# A minibinder interface on a streptococcal DegV family protein

The starting design was a 64-residue minibinder with four strands and a helix, modelled against a DegV family protein from Streptococcus, or possibly one domain of it.

Target sequence: MKLAVITDSSAYLPQHLLHHDDLFILDIPIYIDGESYVEGKNLTHDEFYQKMAASKELPKTSQPNVAALEELLSGLTAKGYTHALGLFLSSGISGFYQNIQYLKDEFEGLTVEFPDSKITSAPLGMMVEDCLKWAGEGRLFDEIVANVQHQIDGTTAYIMVDDLNHLVKGGRLSNG

Starting design: RFPDLEPDPDDPADIRIVQRDLEGRPRVQVRFSLRRRRMTVEYADGIRVERGFDAILYDLLERR

A model of the two together, with the target as the first chain:
């Protein structure tokens, strides 16, 4: 088994992972005053803050590009991969999770899974790091997916609003 | 060790995310405060990293 781990740029990945051969990252575009940026490529967090202070409009984000994911997956078997695991920002934040499910069965010779991470940021990055570690230890794909799902089930996320009645149980972000 | 999942009255975060390991133990906590314009990541070993702004978390709060 050779596993490709795919994530998006919202994952707060440790620096040493950014060049891992088996890691693939889809960009999330950030729009500020009609201009498009990708954090970590042409926008640092300090530059984002400065642009925010100068802008009258709030920043917007979009989901990763589905066509880019499709193109990436279509090339994986030629690189020797037999499995792909996609971990992306929560379905509670973006429609990307729902939009990509049809790709699971599109590629012969490639076993593809897209669990709903129900998270973003550093926790997402740690799930990605764990998957790369487990693959390097020689664990089976089904074990890696089950471990990830167990972590997802144990993750808790809160959005603090005017009252605590909007707290999310069971490790999910709520648009609530 | 992390605080429990309850809000911290001295540092009220707008978004708080806690990830647990396979044994249910807290492993990493993210706190994001729009008012303070800060994101803090704290790991179970006590390492704490402060970051400035996160565009995804900011966009999430502005959509609420």

The binder's sheet lay over a target helix bearing Ala122, Pro123 and Met126. Its own helix and the preceding loop met a second target surface, including Phe48, Met52, Leu58, Pro59 and Thr61. All structures and binding effects described here were computed, and none was measured experimentally. Each round modified the baseline, the best design up to that point.

## The binder sheet and its flanks

Round 1 combined R51N and L57V. Binder Arg51 rested against target Tyr12, while Leu57, in the binder helix, grazed target Thr120. Predicted affinity fell, and the variant could not be placed reliably. Both side chains became shorter and may have lost their reach.

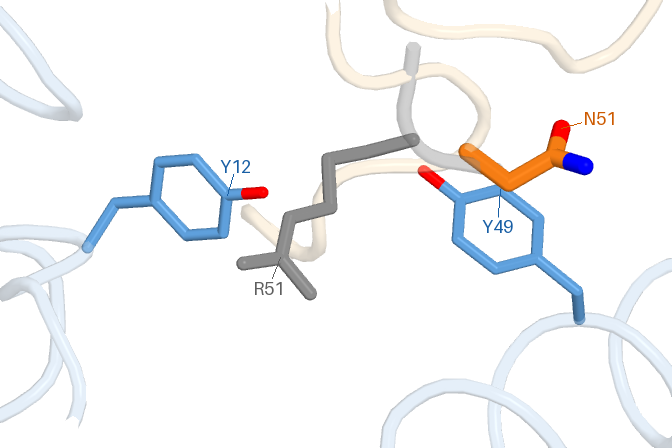
R51N beside target Tyr12 and Tyr49, with the old side chain gray, the new one orange and target residues blue. Dashes in these pictures mark polar contacts in a single prediction; the text goes by what most predictions agree on, which may be fewer bonds.

Round 2 paired D14E, at a first-strand residue that brushed target Met160, with Y43F, at a third-strand residue lying against target Met126. The pair underperformed in silico. No dependable binding mode emerged to show whether the longer acid or the missing hydroxyl mattered.

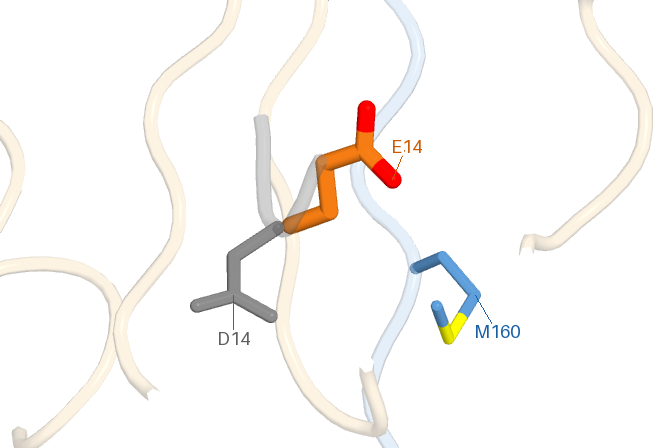
D14E beside target Met160.

In round 3, R37W replaced a third-strand arginine that both leaned on and hydrogen-bonded to target Tyr49. The predicted effect was negative, and the binder's placement became uncertain. A rigid indole may have been unable to reproduce arginine's flexible, polar contact.

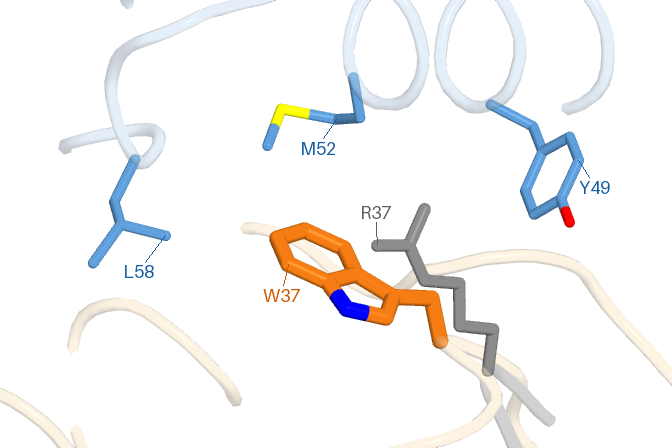
R37W with target Tyr49, Met52 and Leu58.

Round 4 made two loop substitutions, A13L and R63F. Binder Ala13 had no consistent partner, whereas binder Arg63 hydrogen-bonded to the backbone of target Thr61. Predicted affinity was lower, with no convincing arrangement of the complex. A phenyl side chain cannot donate that bond, although the leucine may also have contributed.

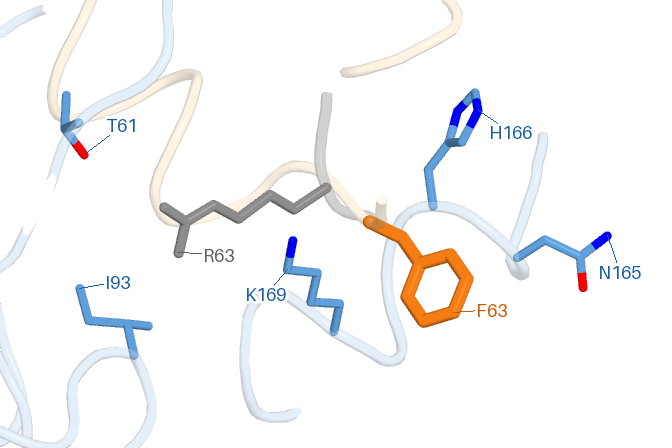
R63F with target Thr61, Ile93, Asn165, His166 and Lys169.

Round 5 introduced R16K in the first strand, where arginine only skimmed target Tyr158. Predicted affinity was essentially unchanged, and the baseline stood. The lysine lay against Tyr158 and paired with its backbone, but binder Asp59 lost its bond to the backbone of target Thr61, so gains and losses may have cancelled.

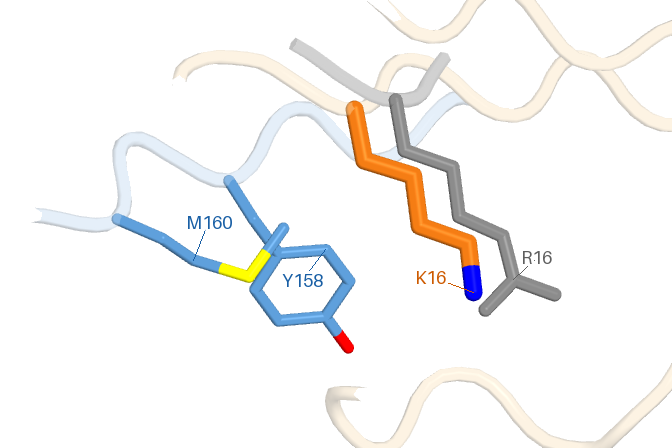
R16K beside target Tyr158 and Met160.

## The target's helical face

Round 6 joined L22Y and L60F. Binder Leu22, in a loop, contacted target Asn147, His150 and Gln151, while Leu60 in the binder helix lightly touched target Ile93 and Leu173. The predicted effect was neutral, and neither substitution was kept. The tyrosine reached target Trp134 and the phenylalanine settled against target Ile93 and Ile159, but losing the loop's backbone hydrogen bond to His150 perhaps offset this packing.

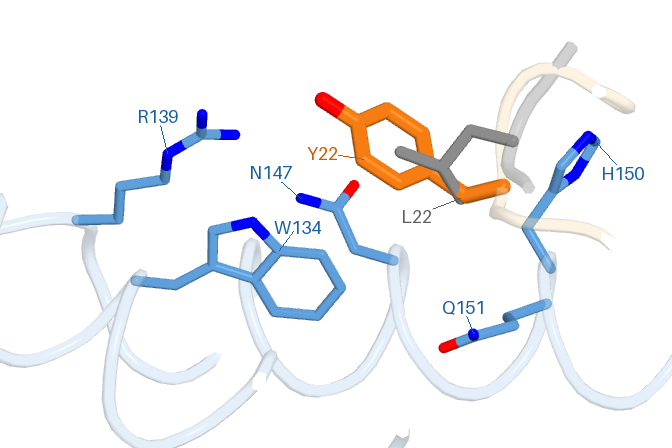
L22Y among target Trp134, Asn147, His150 and Gln151.

Round 7 tested R27Q in the second strand, where arginine lay on target Met126 and formed a salt bridge with target Asp130. Predicted affinity rose sharply, and the variant became the baseline. Glutamine preserved the packing and met Asp130 through a hydrogen bond. Binder Arg20 gained a bond to the backbone of target Gly154, although backbone bonds to target Pro123 and Thr61 disappeared. The shorter, neutral amide may have let the sheet seat more comfortably, but the contacts did not fully explain so large a gain.

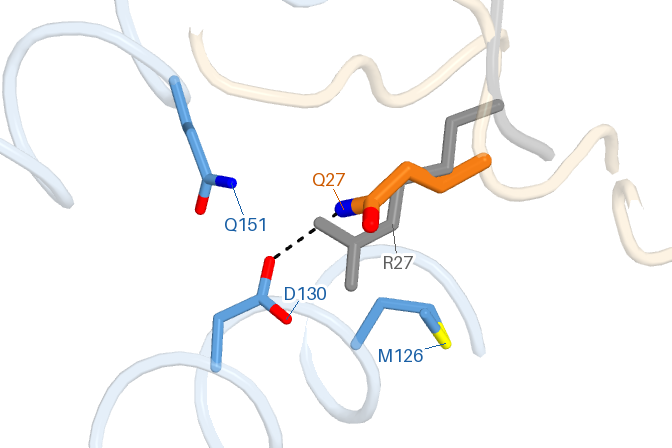
R27Q with target Met126, Asp130 and Gln151.

## The binder helix and neighbouring strands

Round 8 combined L34V, at a loop position without a regular target contact, and Y58E, at a helix position resting on target Leu58 and Pro59. Predicted affinity fell steeply, and no trustworthy pose was found. Exchanging an aromatic ring for a charge beside nonpolar residues was a plausible cause, though Y58E was never tested alone.

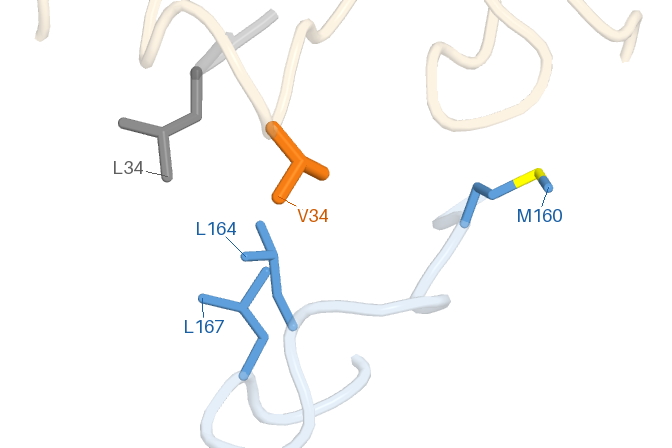
L34V, laid onto the earlier design's pose, with target Met160, Leu164 and Leu167.

In round 9, R37V replaced an arginine that now only grazed target Tyr49. The variant greatly underperformed in silico and could not be positioned with confidence. So faint a contact did not explain the loss.

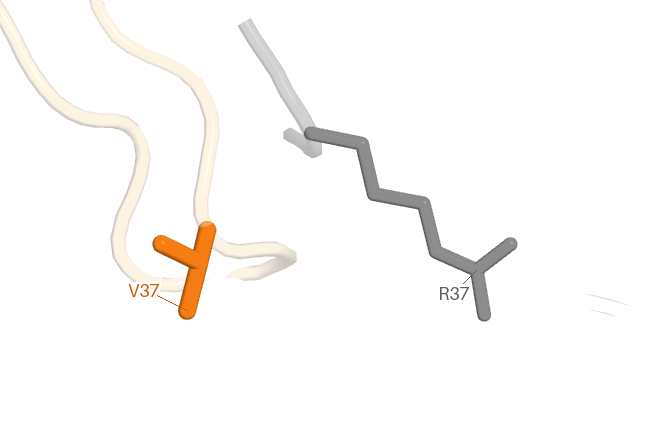
R37V, laid onto the earlier design's pose, with no target residue near enough to draw.

Round 10 made Q19I in the first strand, where glutamine sat against target Pro123 and Met127. The predicted effect was strongly negative, leaving the binding mode unresolved. The site may have needed a slender side chain able to hydrogen-bond, which branched, nonpolar isoleucine could not supply.

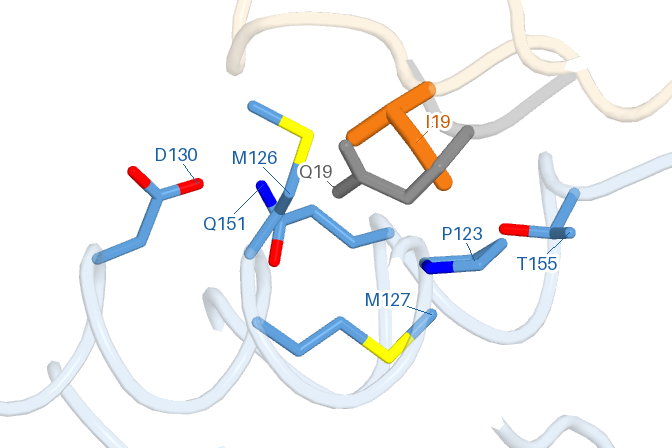
Q19I with target Pro123, Met126, Met127 and Thr155.

Round 11 paired R16W with D59E. Binder Arg16 shared a backbone hydrogen bond with target Tyr158, and Asp59 in the binder helix bonded to target Thr61. Predicted affinity was higher, and both were carried forward. Tryptophan retained the backbone pairing and added packing against Tyr158. Glutamate, one methylene longer than aspartate, lay along target Lys60 and Thr61 and bonded to both the threonine's side chain and its backbone. Either the broader ring or the longer reach could have supplied the gain.

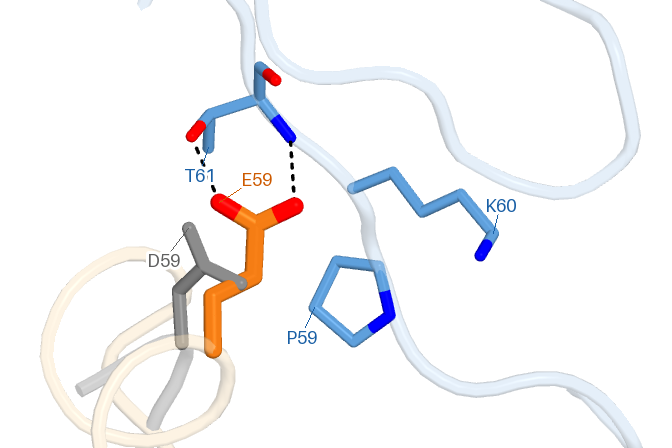
D59E beside target Pro59, Lys60 and Thr61.

## The nonpolar contacts and their rim

Round 12 combined V28L and R37V. Binder Val28, in the second strand, covered target Ala122, Pro123 and Met126, while binder Arg37 brushed target Met52 and Ala53. Predicted affinity fell. Leucine kept the same partners and the new valine met target Tyr49. Given round 9, R37V was the likelier liability.

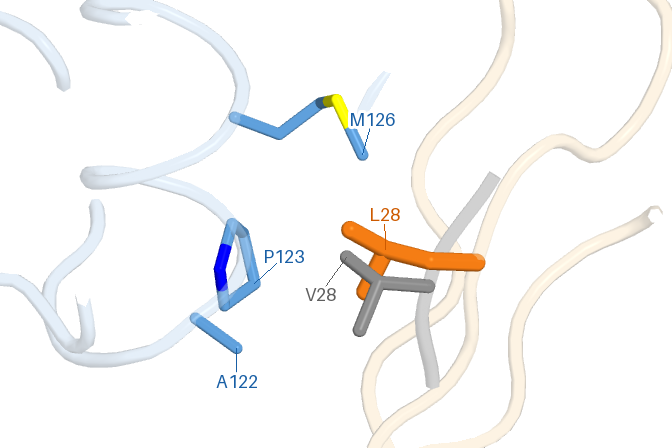
V28L against target Ala122, Pro123 and Met126.

Round 13 coupled R37V, at the same lightly engaged arginine, with V41I, at a third-strand valine touching target Tyr12 and Ala122. The variant matched the baseline in silico and was not adopted. Isoleucine retained both partners, and the new valine skimmed target Tyr49. The extra carbon may have compensated for losing arginine, though the contacts did not show how.

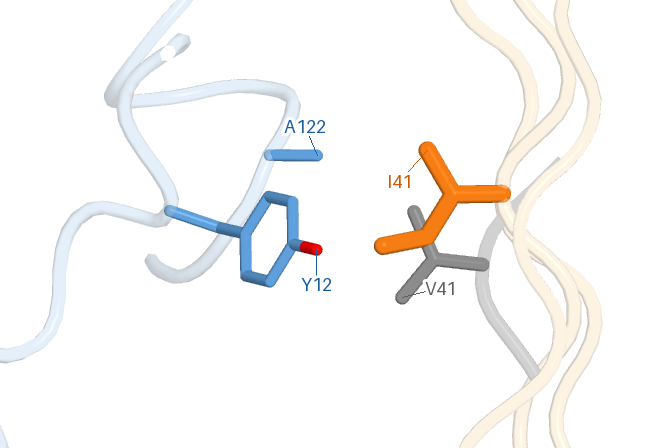
V41I with target Tyr12 and Ala122.

Round 14 introduced L22Q and I56V. Binder Leu22 lay against target Trp134, Asn147 and His150, and Ile56 in the binder helix nestled among target Ile28, Thr61, Leu89, Ile93 and Thr120. Predicted affinity was much lower. Glutamine touched only His150, without the former backbone bond, and valine reached only target Ser10 and Ile93. Reduced nonpolar packing at one or both sites was probably responsible.

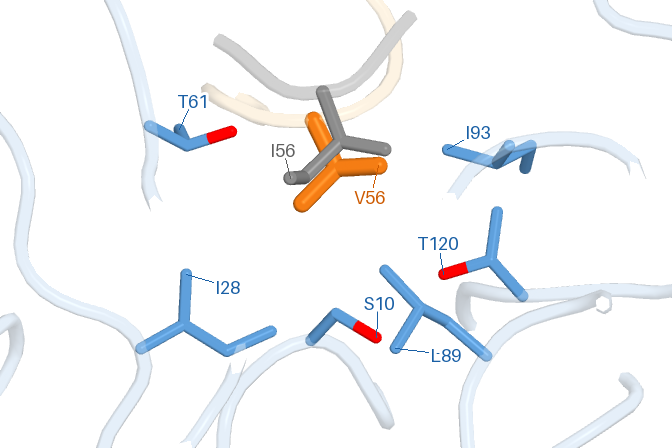
I56V among target Ser10, Ile28, Thr61, Leu89, Ile93 and Thr120.

Round 15 combined A13P, at a loop residue grazing target Met160, with V28L, at the valine over target Ala122, Pro123 and Met126. The pair outperformed the baseline in silico and was retained. Proline still made only glancing contact, and leucine covered Ala122 and Pro123. Binder Gln19 regained its bond to the Pro123 backbone, and binder Met39 met target Tyr12. Proline may have stiffened the loop, or leucine may have adjusted the sheet's seating, but neither was tested alone.

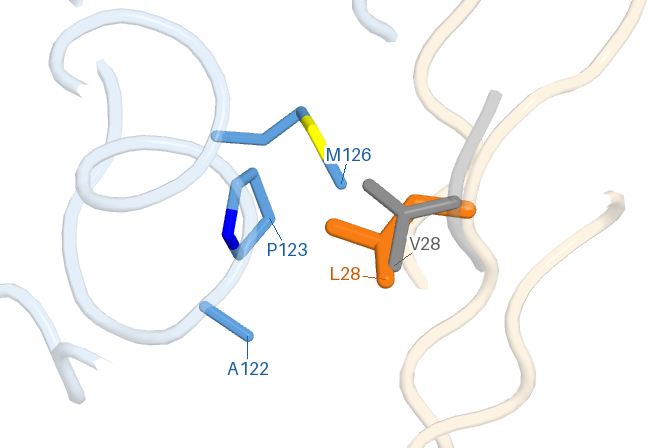
V28L with target Ala122, Pro123 and Met126.

Round 16 applied R37V and V41I to this baseline, in which binder Arg37 hydrogen-bonded to the backbones of target Met52 and Ser55, and binder Val41 still touched target Tyr12 and Ala122. The predicted effect was negative. Isoleucine kept its partners, but the new valine merely rested on target Tyr49, and binder Met39 left Tyr12. Losing the arginine's backbone bonds may explain why a previously neutral pair now carried a cost.

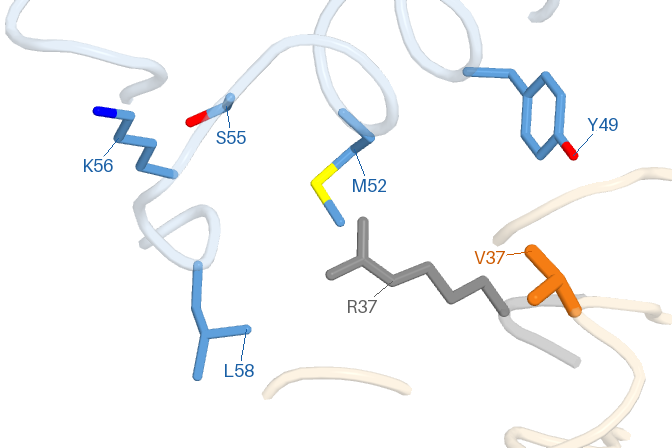
R37V with target Tyr49, Met52, Ser55, Lys56 and Leu58.

## The interface as a whole

The best design came from round 15 and carried A13P, R16W, R27Q, V28L and D59E. Its predicted affinity was far higher than that of the starting design, and its interface was modelled with confidence.

Final design: RFPDLEPDPDDPPDIWIVQRDLEGRPQLQVRFSLRRRRMTVEYADGIRVERGFDAILYELLERR

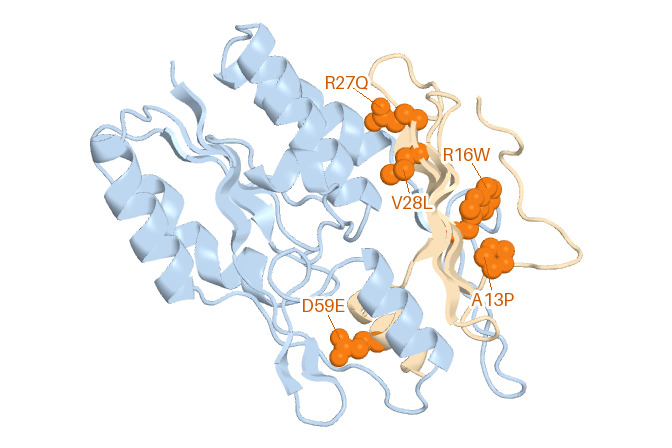
The final complex, with the target pale blue, the binder pale orange and side chains that differ from the start as orange spheres.

The predictions favored a binder whose first strand paired, backbone to backbone, with target Thr156, Tyr158 and Met160. Nonpolar binder residues at 17, 28, 30 and 41 covered the region around target Ala122 and Pro123, flanked by glutamines at binder positions 19 and 27, each supported by a single substitution. On the second surface, the favored design set aromatic residues at binder positions 53 and 58 near target Pro59, buried isoleucine at 56, and extended glutamate from 59 to target Thr61. That glutamate, like binder Pro13, Trp16 and Leu28, was supported only as part of a pair.

At the rim, the predictions favored keeping a sizeable hydrophobic side chain at binder position 22 and arginine at 37. They argued against isoleucine at binder position 19, and against tryptophan or, in most settings, valine at 37. With less certainty, because the evidence came from paired substitutions, they also discouraged a negative charge at 58, a smaller side chain at 56 and a polar amide at 22.